The surface that this nanobody covered on its target, a PilZ domain-containing protein from Terriglobus roseus, was a set of strands bordered by a helix and a loop near the N-terminus. It mixed exposed hydrophobic side chains with charged ones. None of the binders described here was made or tested, and all structures and binding effects are computed predictions.

Target sequence: MADKFQHEPAQPQIRLQGFTHSQHAVLLPRLTRAIDVAGGWVLRRRVLSATAVELSIELQFPALPEIYGALLGCGLQLTRDSHHALSERCNCSLHMRPRRGTSSYLLIRLEVHFRPEPIQPLDPTRP

Starting nanobody sequence: QVQLVESGGGLVQAGGSLRLSCAASGFTLSEYAVYWYRQAPGKEREWVAAIGVISDRTEYADSVKGRFTISRDNAKNTVYLQMNSLKPEDTAVYYCYVRTERKYWGQGTQVTVSA

Folding the sequences together gives this model.
């Protein structure tokens, strides 16, 4: 074996960011289940802060549109750059040529930011 | 250094039990989905069991369902494979495995089940 850590595989990475007003204890299990159903697999959950986690998700490239739908269906609000990255990669999956012996796996690193609901301003008609 | 070390293998009679351990150093196993694979001589490595990262959901290959149980002890940074009702067909080198951007395999532990 050439290296204990095995050098990184050739699979591409996509970095995504999104936020939610859902509680992390509600969203993360729902999101994981939706990802599993969509043909993805959560490899790692890393705590970034008190209000943010990172999920590492592996999928075969053709499953990317289903994964995109799963993220949206769980109510995760993705950044504009994240939407662009996903849309661009989904277009590529429709036009890819088969390559013998080439892995078509992707690794997504998704940051989920948990935000509280905005506090409504005091109503001046209330005591 | 990041390491996965399997232990608990050995020679056992058919119908017996063994518990394999996978101890991690250099990273925190509770952050990862963890997998057991096995490889019999002359055969391809095959998946056996997995334990998830968020809900500790467990999954098993059909050939081991009901006989094997994967579990984790986060305080010991260790994952276990309890193997009951062992059969000669279970003879293999057993590997634990973690994958993110990199693939981490343990060195393997031999399990031999005699008739």
């Amino acid at each position: 074996m050439a290296d204990k850590f095995q050098h990184e595989p050739a699979q591409p990475q996509i970095r995504l960011q999104g936020f939610t007003h859902s509680q992390h204890a509600v969203l993360l299990p729902r999101l994981t289940r939706a990802i599993d159903v969509a043909g993805g697999w959560v490899l790692r959950r890393r705590v970034l802060s008190a209000t943010a986690v990172e999920l590492s998700i592996e999928l075969q490239f053709p499953a990317l549109p289903e994964i995109y739908g799963a993220l949206l269906g769980c109510g995760l609000q993705l950044t504009r750059d994240s939407h662009h990255a996903l849309s661009e990669r989904c277009n590529c999956s429709l036009h890819m040529r088969p390559r013998r012996g080439t892995s078509s796996y992707l690794l997504i690193r998704l940051e989920v930011h948990f935000r509280p609901e905005p506090i409504q301003p005091l109503d001046p008609t209330r005591p | 250094q990041v390491q996965l070390v399997e232990s608990g293998g050995g020679l056992v009679q058919a119908g017996g039990s063994l518990r394999l351990s996978c101890a991690a150093s250099g990273f925190t196993l509770s952050e990862y989905a963890v997998y057991w694979y096995r490889q019999a001589p002359g055969k391809e490595r095959e998946w056996v069991a997995a334990i998830g990262v968020i809900s500790d959901r467990t999954e098993y290959a059909d050939s081991v369902k009901g006989r094997f149980t994967i579990s984790r002890d986060n305080a010991k940074n260790t994952v276990y494979l309890q193997m009951n009702s062992l059969k000669p067909e279970d003879t293999a080198v057993y590997y634990c495995y973690v994958r993110t951007e990199r693939k981490y395999w343990g060195q393997g532990t031999q399990v031999t089940v005699s008739a």

Residues are numbered sequentially along each chain, not by an antibody scheme. In the starting model, the binder's CDR1 lay along the target strand running from Trp41 to Arg45, CDR2 reached the helix bearing Leu28 and Asp36, and CDR3 met Glu58, Arg109 and the N-terminal loop. Each candidate carried one substitution and was compared with the reference, the best design up to that point.

## Candidate 1: Y32W

The Y32W variant was one to drop, as it was predicted to bind far worse than the starting design. The binder's Tyr32, in CDR1, had rested against the target's Arg44 and formed a hydrogen bond with it. With tryptophan there, no reliable model of the complex emerged. Tryptophan is bulkier and lacks the hydroxyl, so either the fit or the lost bond could have been responsible.

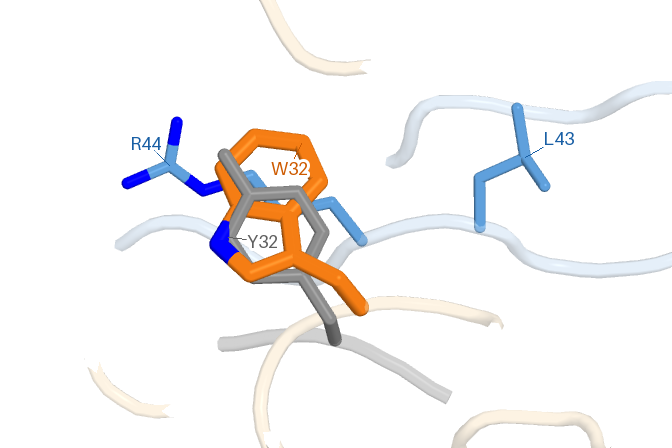
Y32W near target Leu43 and Arg44, with the old side chain in gray, the new one in orange and the target's residues in blue. Throughout, dashed lines are the polar contacts of just the one model drawn; the description keeps to bonds found in a majority of the models.

## Candidate 2: R102N

With R102N, predicted binding went up. The binder's Arg102, in CDR3, had touched the target's Glu8 and made a backbone hydrogen bond to it, whereas Asn102 kept no consistent contact with the target. The contacts therefore did not explain the gain, although removing a positive charge may have suited a loop that approached target arginines. R102N was carried into the reference.

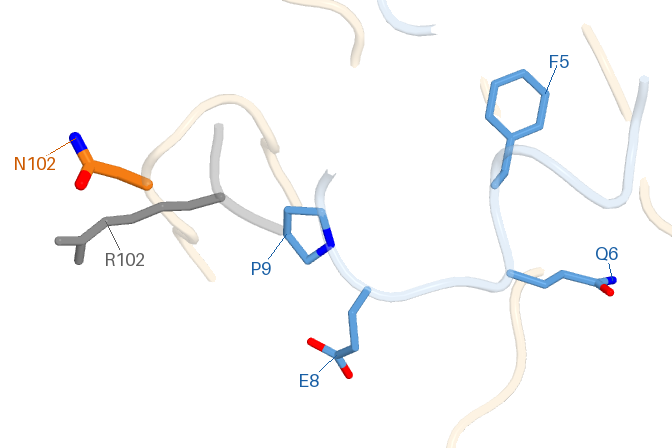
R102N with target Phe5, Gln6, Glu8 and Pro9.

## Candidate 3: R99I

Carrying R99I, the modelled complex appeared far less stable than the reference. The binder's Arg99, in CDR3, had formed a salt bridge with the target's Glu58 and a hydrogen bond to the backbone of its His7. The short, nonpolar side chain of isoleucine can do neither, which probably explains why the variant could not be placed on the target with confidence. Arg99 stayed.

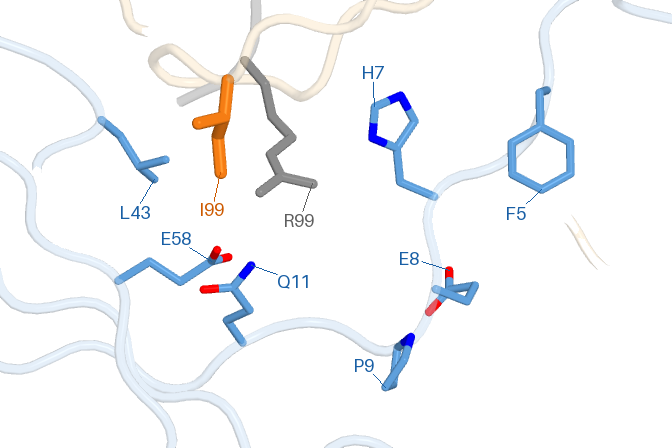
R99I with target Phe5, His7, Glu8, Pro9, Gln11, Leu43 and Glu58.

## Candidate 4: E101Q

Bearing the E101Q substitution, the binder was predicted to bind much less strongly. Its Glu101, in CDR3, had lain against the target's Arg109 in a salt bridge, and the glutamine variant gave no dependable binding arrangement. Glutamine has nearly the shape of glutamate but no charge, suggesting that this particular reference leaned on the charge pair. The substitution was discarded.

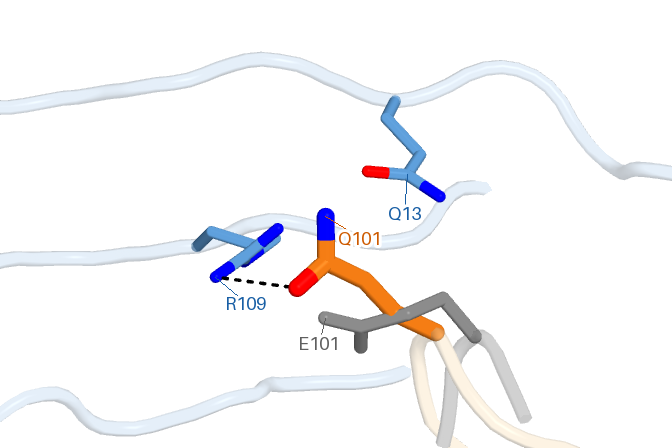
E101Q with target Gln13 and Arg109.

## Candidate 5: A33S

In a word, the prediction for A33S was better. The binder's Ala33, in CDR1, had sat against the target's Trp41 and Leu43, with a backbone-to-backbone hydrogen bond to Leu43. Ser33 preserved all of this and added hydrogen bonds to the target's Trp41 and to the backbone of its Val42. A hydroxyl was apparently small enough to fit while reaching polar partners that a methyl group could not use. A33S joined R102N in the reference.

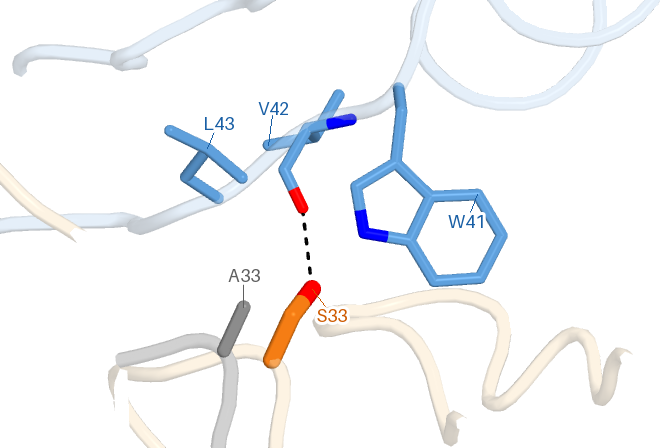
A33S with target Trp41, Val42 and Leu43.

## Candidate 6: E101I

For E101I, the result was a steep fall in predicted binding. The salt bridge from the binder's Glu101 to the target's Arg109 disappeared, and Ile101 found no lasting contact in its place. In CDR2, Val53 gained contact with the target's Arg45 while Ala50 lost contact with its Trp41, hinting at a wider shift. In this setting, nothing seemed to compensate for the missing charge pair, and Glu101 was retained.

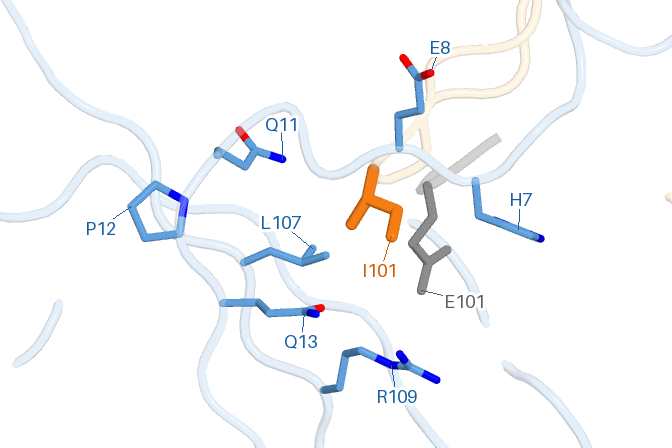
E101I with target His7, Glu8, Gln11, Pro12, Gln13, Leu107 and Arg109.

## Candidate 7: Y32H

The Y32H variant was predicted to bind worse and was dropped. The binder's His32 still lay against the target's Arg44, but without the hydrogen bond that tyrosine had made. Taken with the tryptophan result, this suggested that an aromatic ring alone was insufficient, and that tyrosine's size and hydroxyl suited the arginine best.

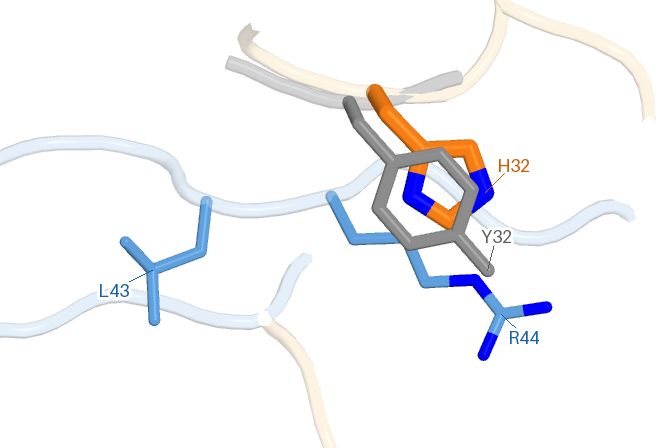
Y32H with target Leu43 and Arg44.

## Candidate 8: I54Y

Predicted binding went down sharply with I54Y. The binder's Ile54, in CDR2, had nestled among Leu28, Pro29 and Thr32 of the target's helix and Arg45 of its strand. Tyr54 lost Pro29 and kept the rest. That small change hardly accounted for so large a loss, though a long, flat ring may have fitted this spot less well than a compact branched side chain. Ile54 remained.

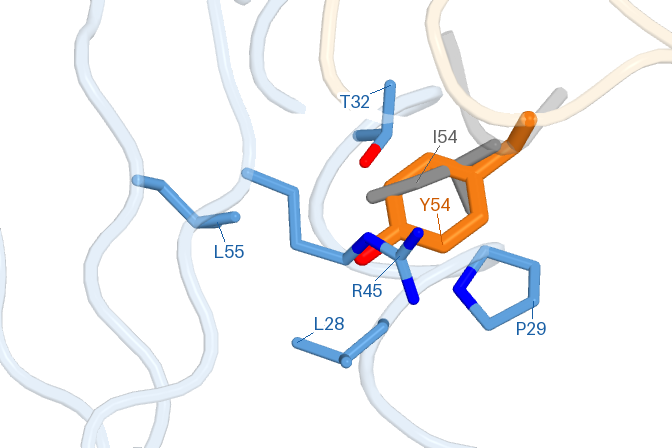
I54Y with target Leu28, Pro29, Thr32, Arg45 and Leu55.

## Candidate 9: E101Y

With E101Y in place, the computed complex looked much less stable than the reference. The binder again gave up its salt bridge to the target's Arg109, and its position on the target became uncertain. Tyrosine can stack against arginine, but there was no sign that it replaced the charge pair here. The reference was unchanged.

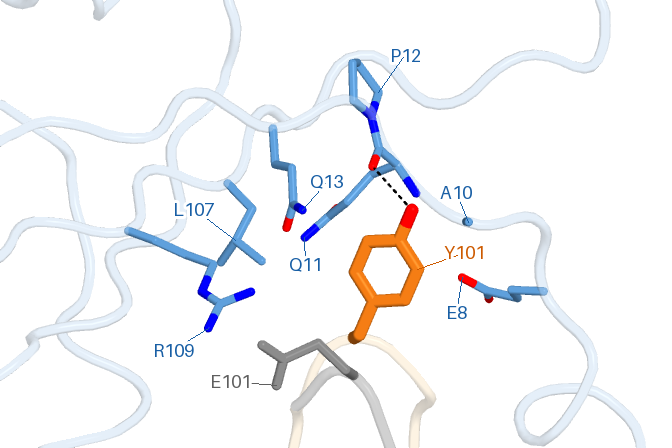
E101Y with target Glu8, Ala10, Gln11, Pro12, Gln13, Leu107 and Arg109.

## Candidate 10: R99F

The binder bearing R99F was expected to bind far less strongly. In this reference, its Arg99 paired with the target's Glu58 and donated a hydrogen bond to the backbone of the target's Phe5. Phenylalanine, like isoleucine, produced no trustworthy complex and was rejected. The backbone partner of Arg99 had varied between models while Glu58 persisted, so the salt bridge was the likelier reason to keep arginine.

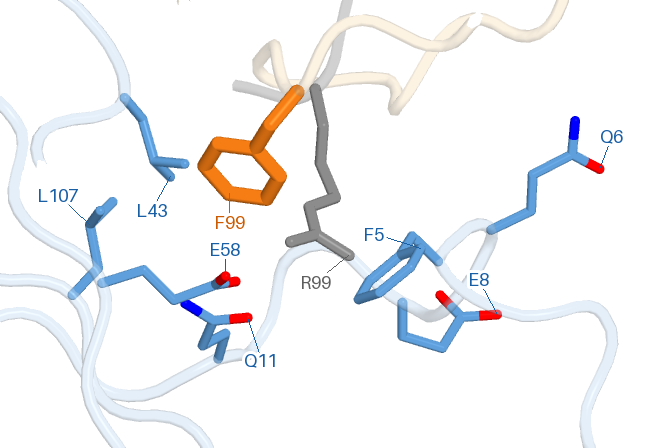
R99F with target Phe5, Gln6, Glu8, Gln11, Leu43, Glu58 and Leu107.

## Candidate 11: T100D

The one-word forecast for T100D was better. The binder's Thr100, in CDR3, had only grazed the target's Arg44. Asp100 settled against that arginine, formed a salt bridge with it and made a hydrogen bond to the target's Ser56. Elsewhere, the binder's framework Trp47 came into contact with the target's Gln6. Placing a carboxylate beside a positive charge was the most plausible source of the gain, and T100D entered the reference.

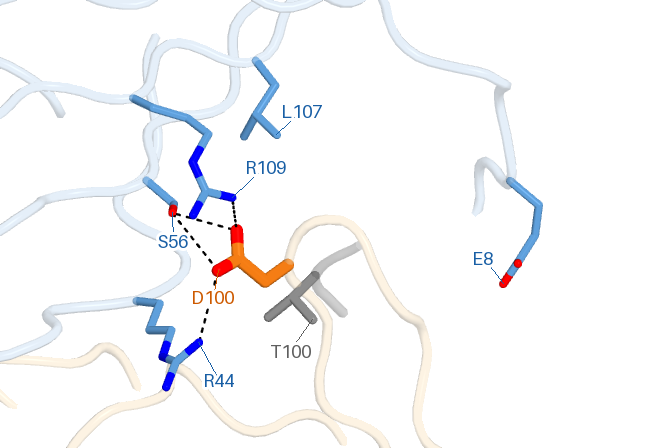
T100D with target Glu8, Arg44, Ser56, Leu107 and Arg109.

## Candidate 12: D100R

On D100R, the calculation showed a large drop in binding. The substitution removed the binder's aspartate, with its links to the target's Arg44 and Ser56, and no credible complex was found. A long positive side chain would probably be repelled by Arg44. The predicted order of aspartate, then threonine, then arginine fitted a preference for negative charge, and Asp100 was kept.

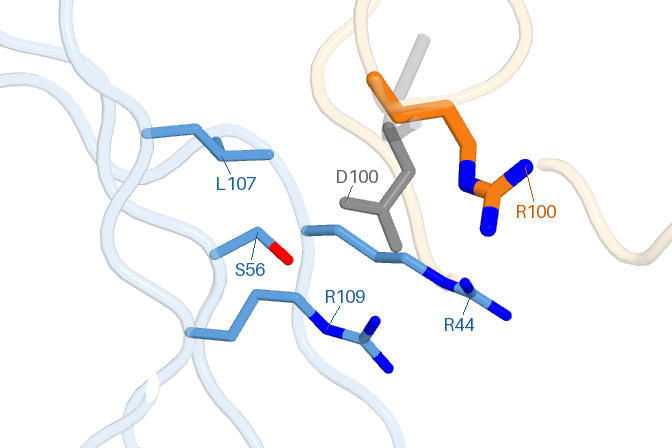
D100R with target Arg44, Ser56, Leu107 and Arg109.

## Candidate 13: G52N

The G52N variant was set aside, with weaker predicted binding. The binder's Gly52, in CDR2, had scarcely reached the target's Trp41, whereas Asn52 pressed against it. The binder also gained a backbone hydrogen bond from Ser30 to the target's Arg45 and a contact from Ile54 to the target's Thr32, but its Lys103 lost a salt bridge to the target's Glu8. Added contact did not mean a better design, perhaps because the new side chain strained the loop or nudged the binder out of position.

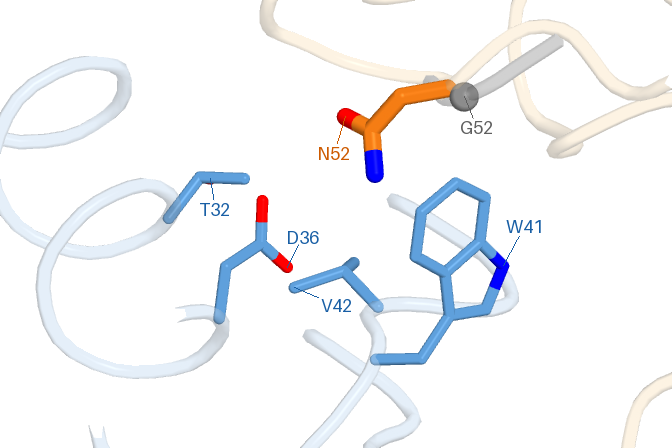
G52N with target Thr32, Asp36, Trp41 and Val42.

## Candidate 14: Y35F

What Y35F did to predicted binding was raise it. The binder's Tyr35, in CDR1, had contacted the target's Phe5 and Trp41, with a hydrogen bond to the latter. Phe35 gave up Trp41 and lay against Phe5 and Leu43. In the binder's framework, Arg45 and Trp47 gained backbone hydrogen bonds to the target's Gln6, while Trp47 stopped resting against it. A fully nonpolar ring probably suited these hydrophobic neighbors well enough to outweigh the lost hydroxyl. Y35F was carried forward.

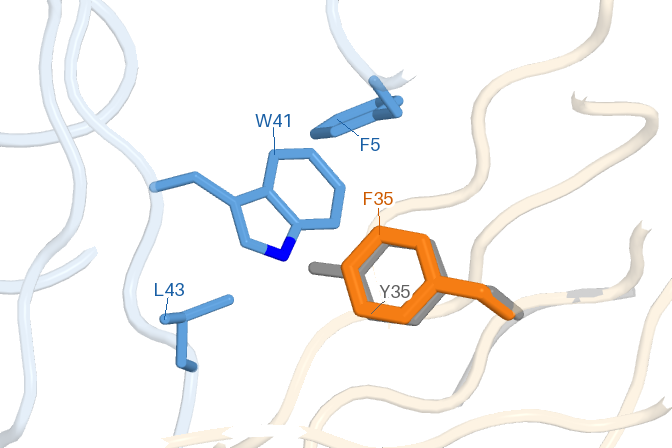
Y35F with target Phe5, Trp41 and Leu43.

## Candidate 15: F35P

Carrying F35P, the complex was predicted to be far less stable than the reference. The binder's Pro35 still touched the target's Phe5 but no longer reached its Leu43. Hydrogen bonds from the binder's Ser33 to Trp41 and Trp47 to Gln6 vanished, as did the contact of its Val53 with Arg44, although its Asp100 regained a bond to the target's Ser56. Proline fills less space and has no backbone NH, so it may have both left a gap and distorted the binder. Phe35 stayed.

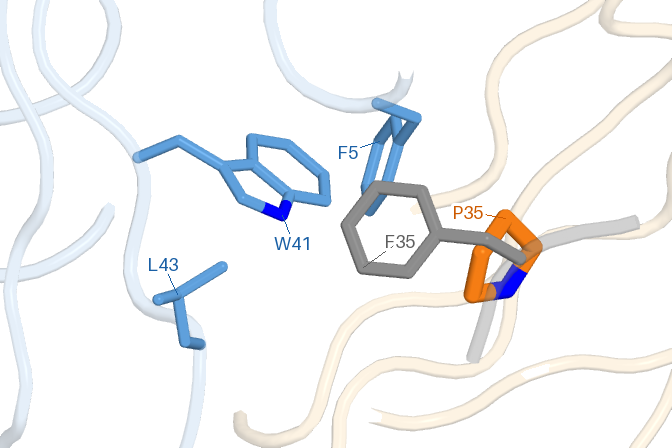
F35P with target Phe5, Trp41 and Leu43.

## Candidate 16: E101I

Bearing E101I on the current reference, the binder was predicted to bind with about unchanged strength. It lost the salt bridge to the target's Arg109, but Ile101 now rested against that residue. The same substitution had been very costly before T100D and Y35F were present. The improved interface may have depended less on this charge pair, though neither substitution could be singled out as the cause. With no gain, Glu101 was retained.

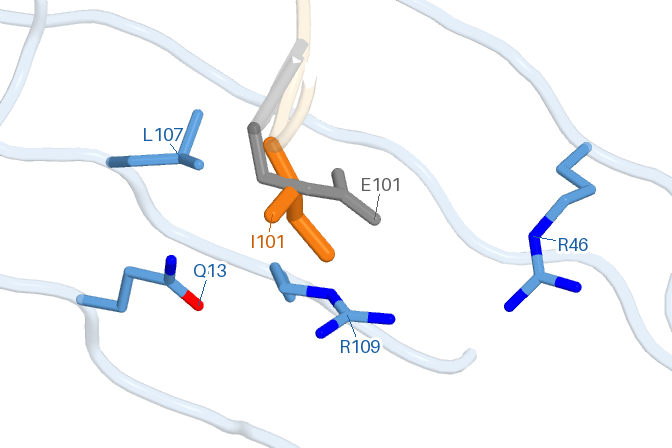
E101I with target Gln13, Arg46, Leu107 and Arg109.

## The resulting design

The best design was candidate 14, combining A33S, Y35F, T100D and R102N. It was predicted to bind far better than the starting nanobody, with a confidently modelled interface.

Final nanobody sequence: QVQLVESGGGLVQAGGSLRLSCAASGFTLSEYSVFWYRQAPGKEREWVAAIGVISDRTEYADSVKGRFTISRDNAKNTVYLQMNSLKPEDTAVYYCYVRDENKYWGQGTQVTVSA

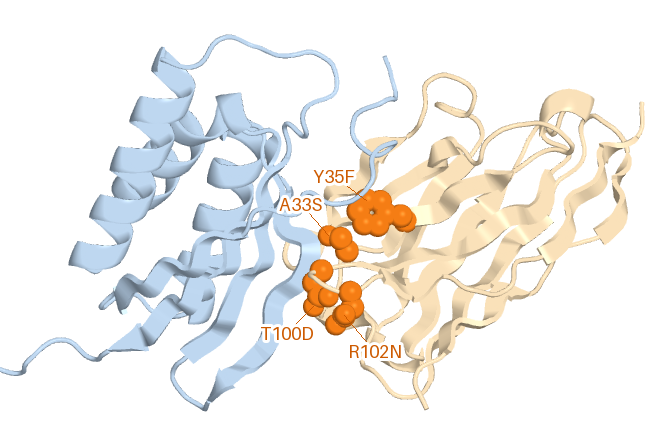
The whole final complex, with the target in pale blue, the binder in pale orange and the side chains that differ from the start as orange spheres.

The predictions favored a binder that followed the target's strand from Trp41 to Arg45, with each side chain matched to its surroundings. They preferred a small hydrogen-bonding serine at binder position 33 beside Trp41 and Val42, and a nonpolar phenylalanine at 35 against Phe5 and Leu43. In CDR2, they preferred glycine at 52 and a compact isoleucine at 54 against the helix.

Around this core, they favored complementary charges. The target's Arg44 was best met by the binder's Tyr32 and Asp100, alongside Glu31, which was never varied. The target's Glu58 called for arginine at binder position 99. Glutamate at 101 was the safest partner for the target's Arg109, although isoleucine was tolerated in the improved design, and asparagine did better than arginine at 102 without a lasting contact of its own. The changes to avoid, by these predictions, were tryptophan or histidine at 32, proline at 35, asparagine at 52, tyrosine at 54, hydrophobic residues at 99 and a positive charge at 100.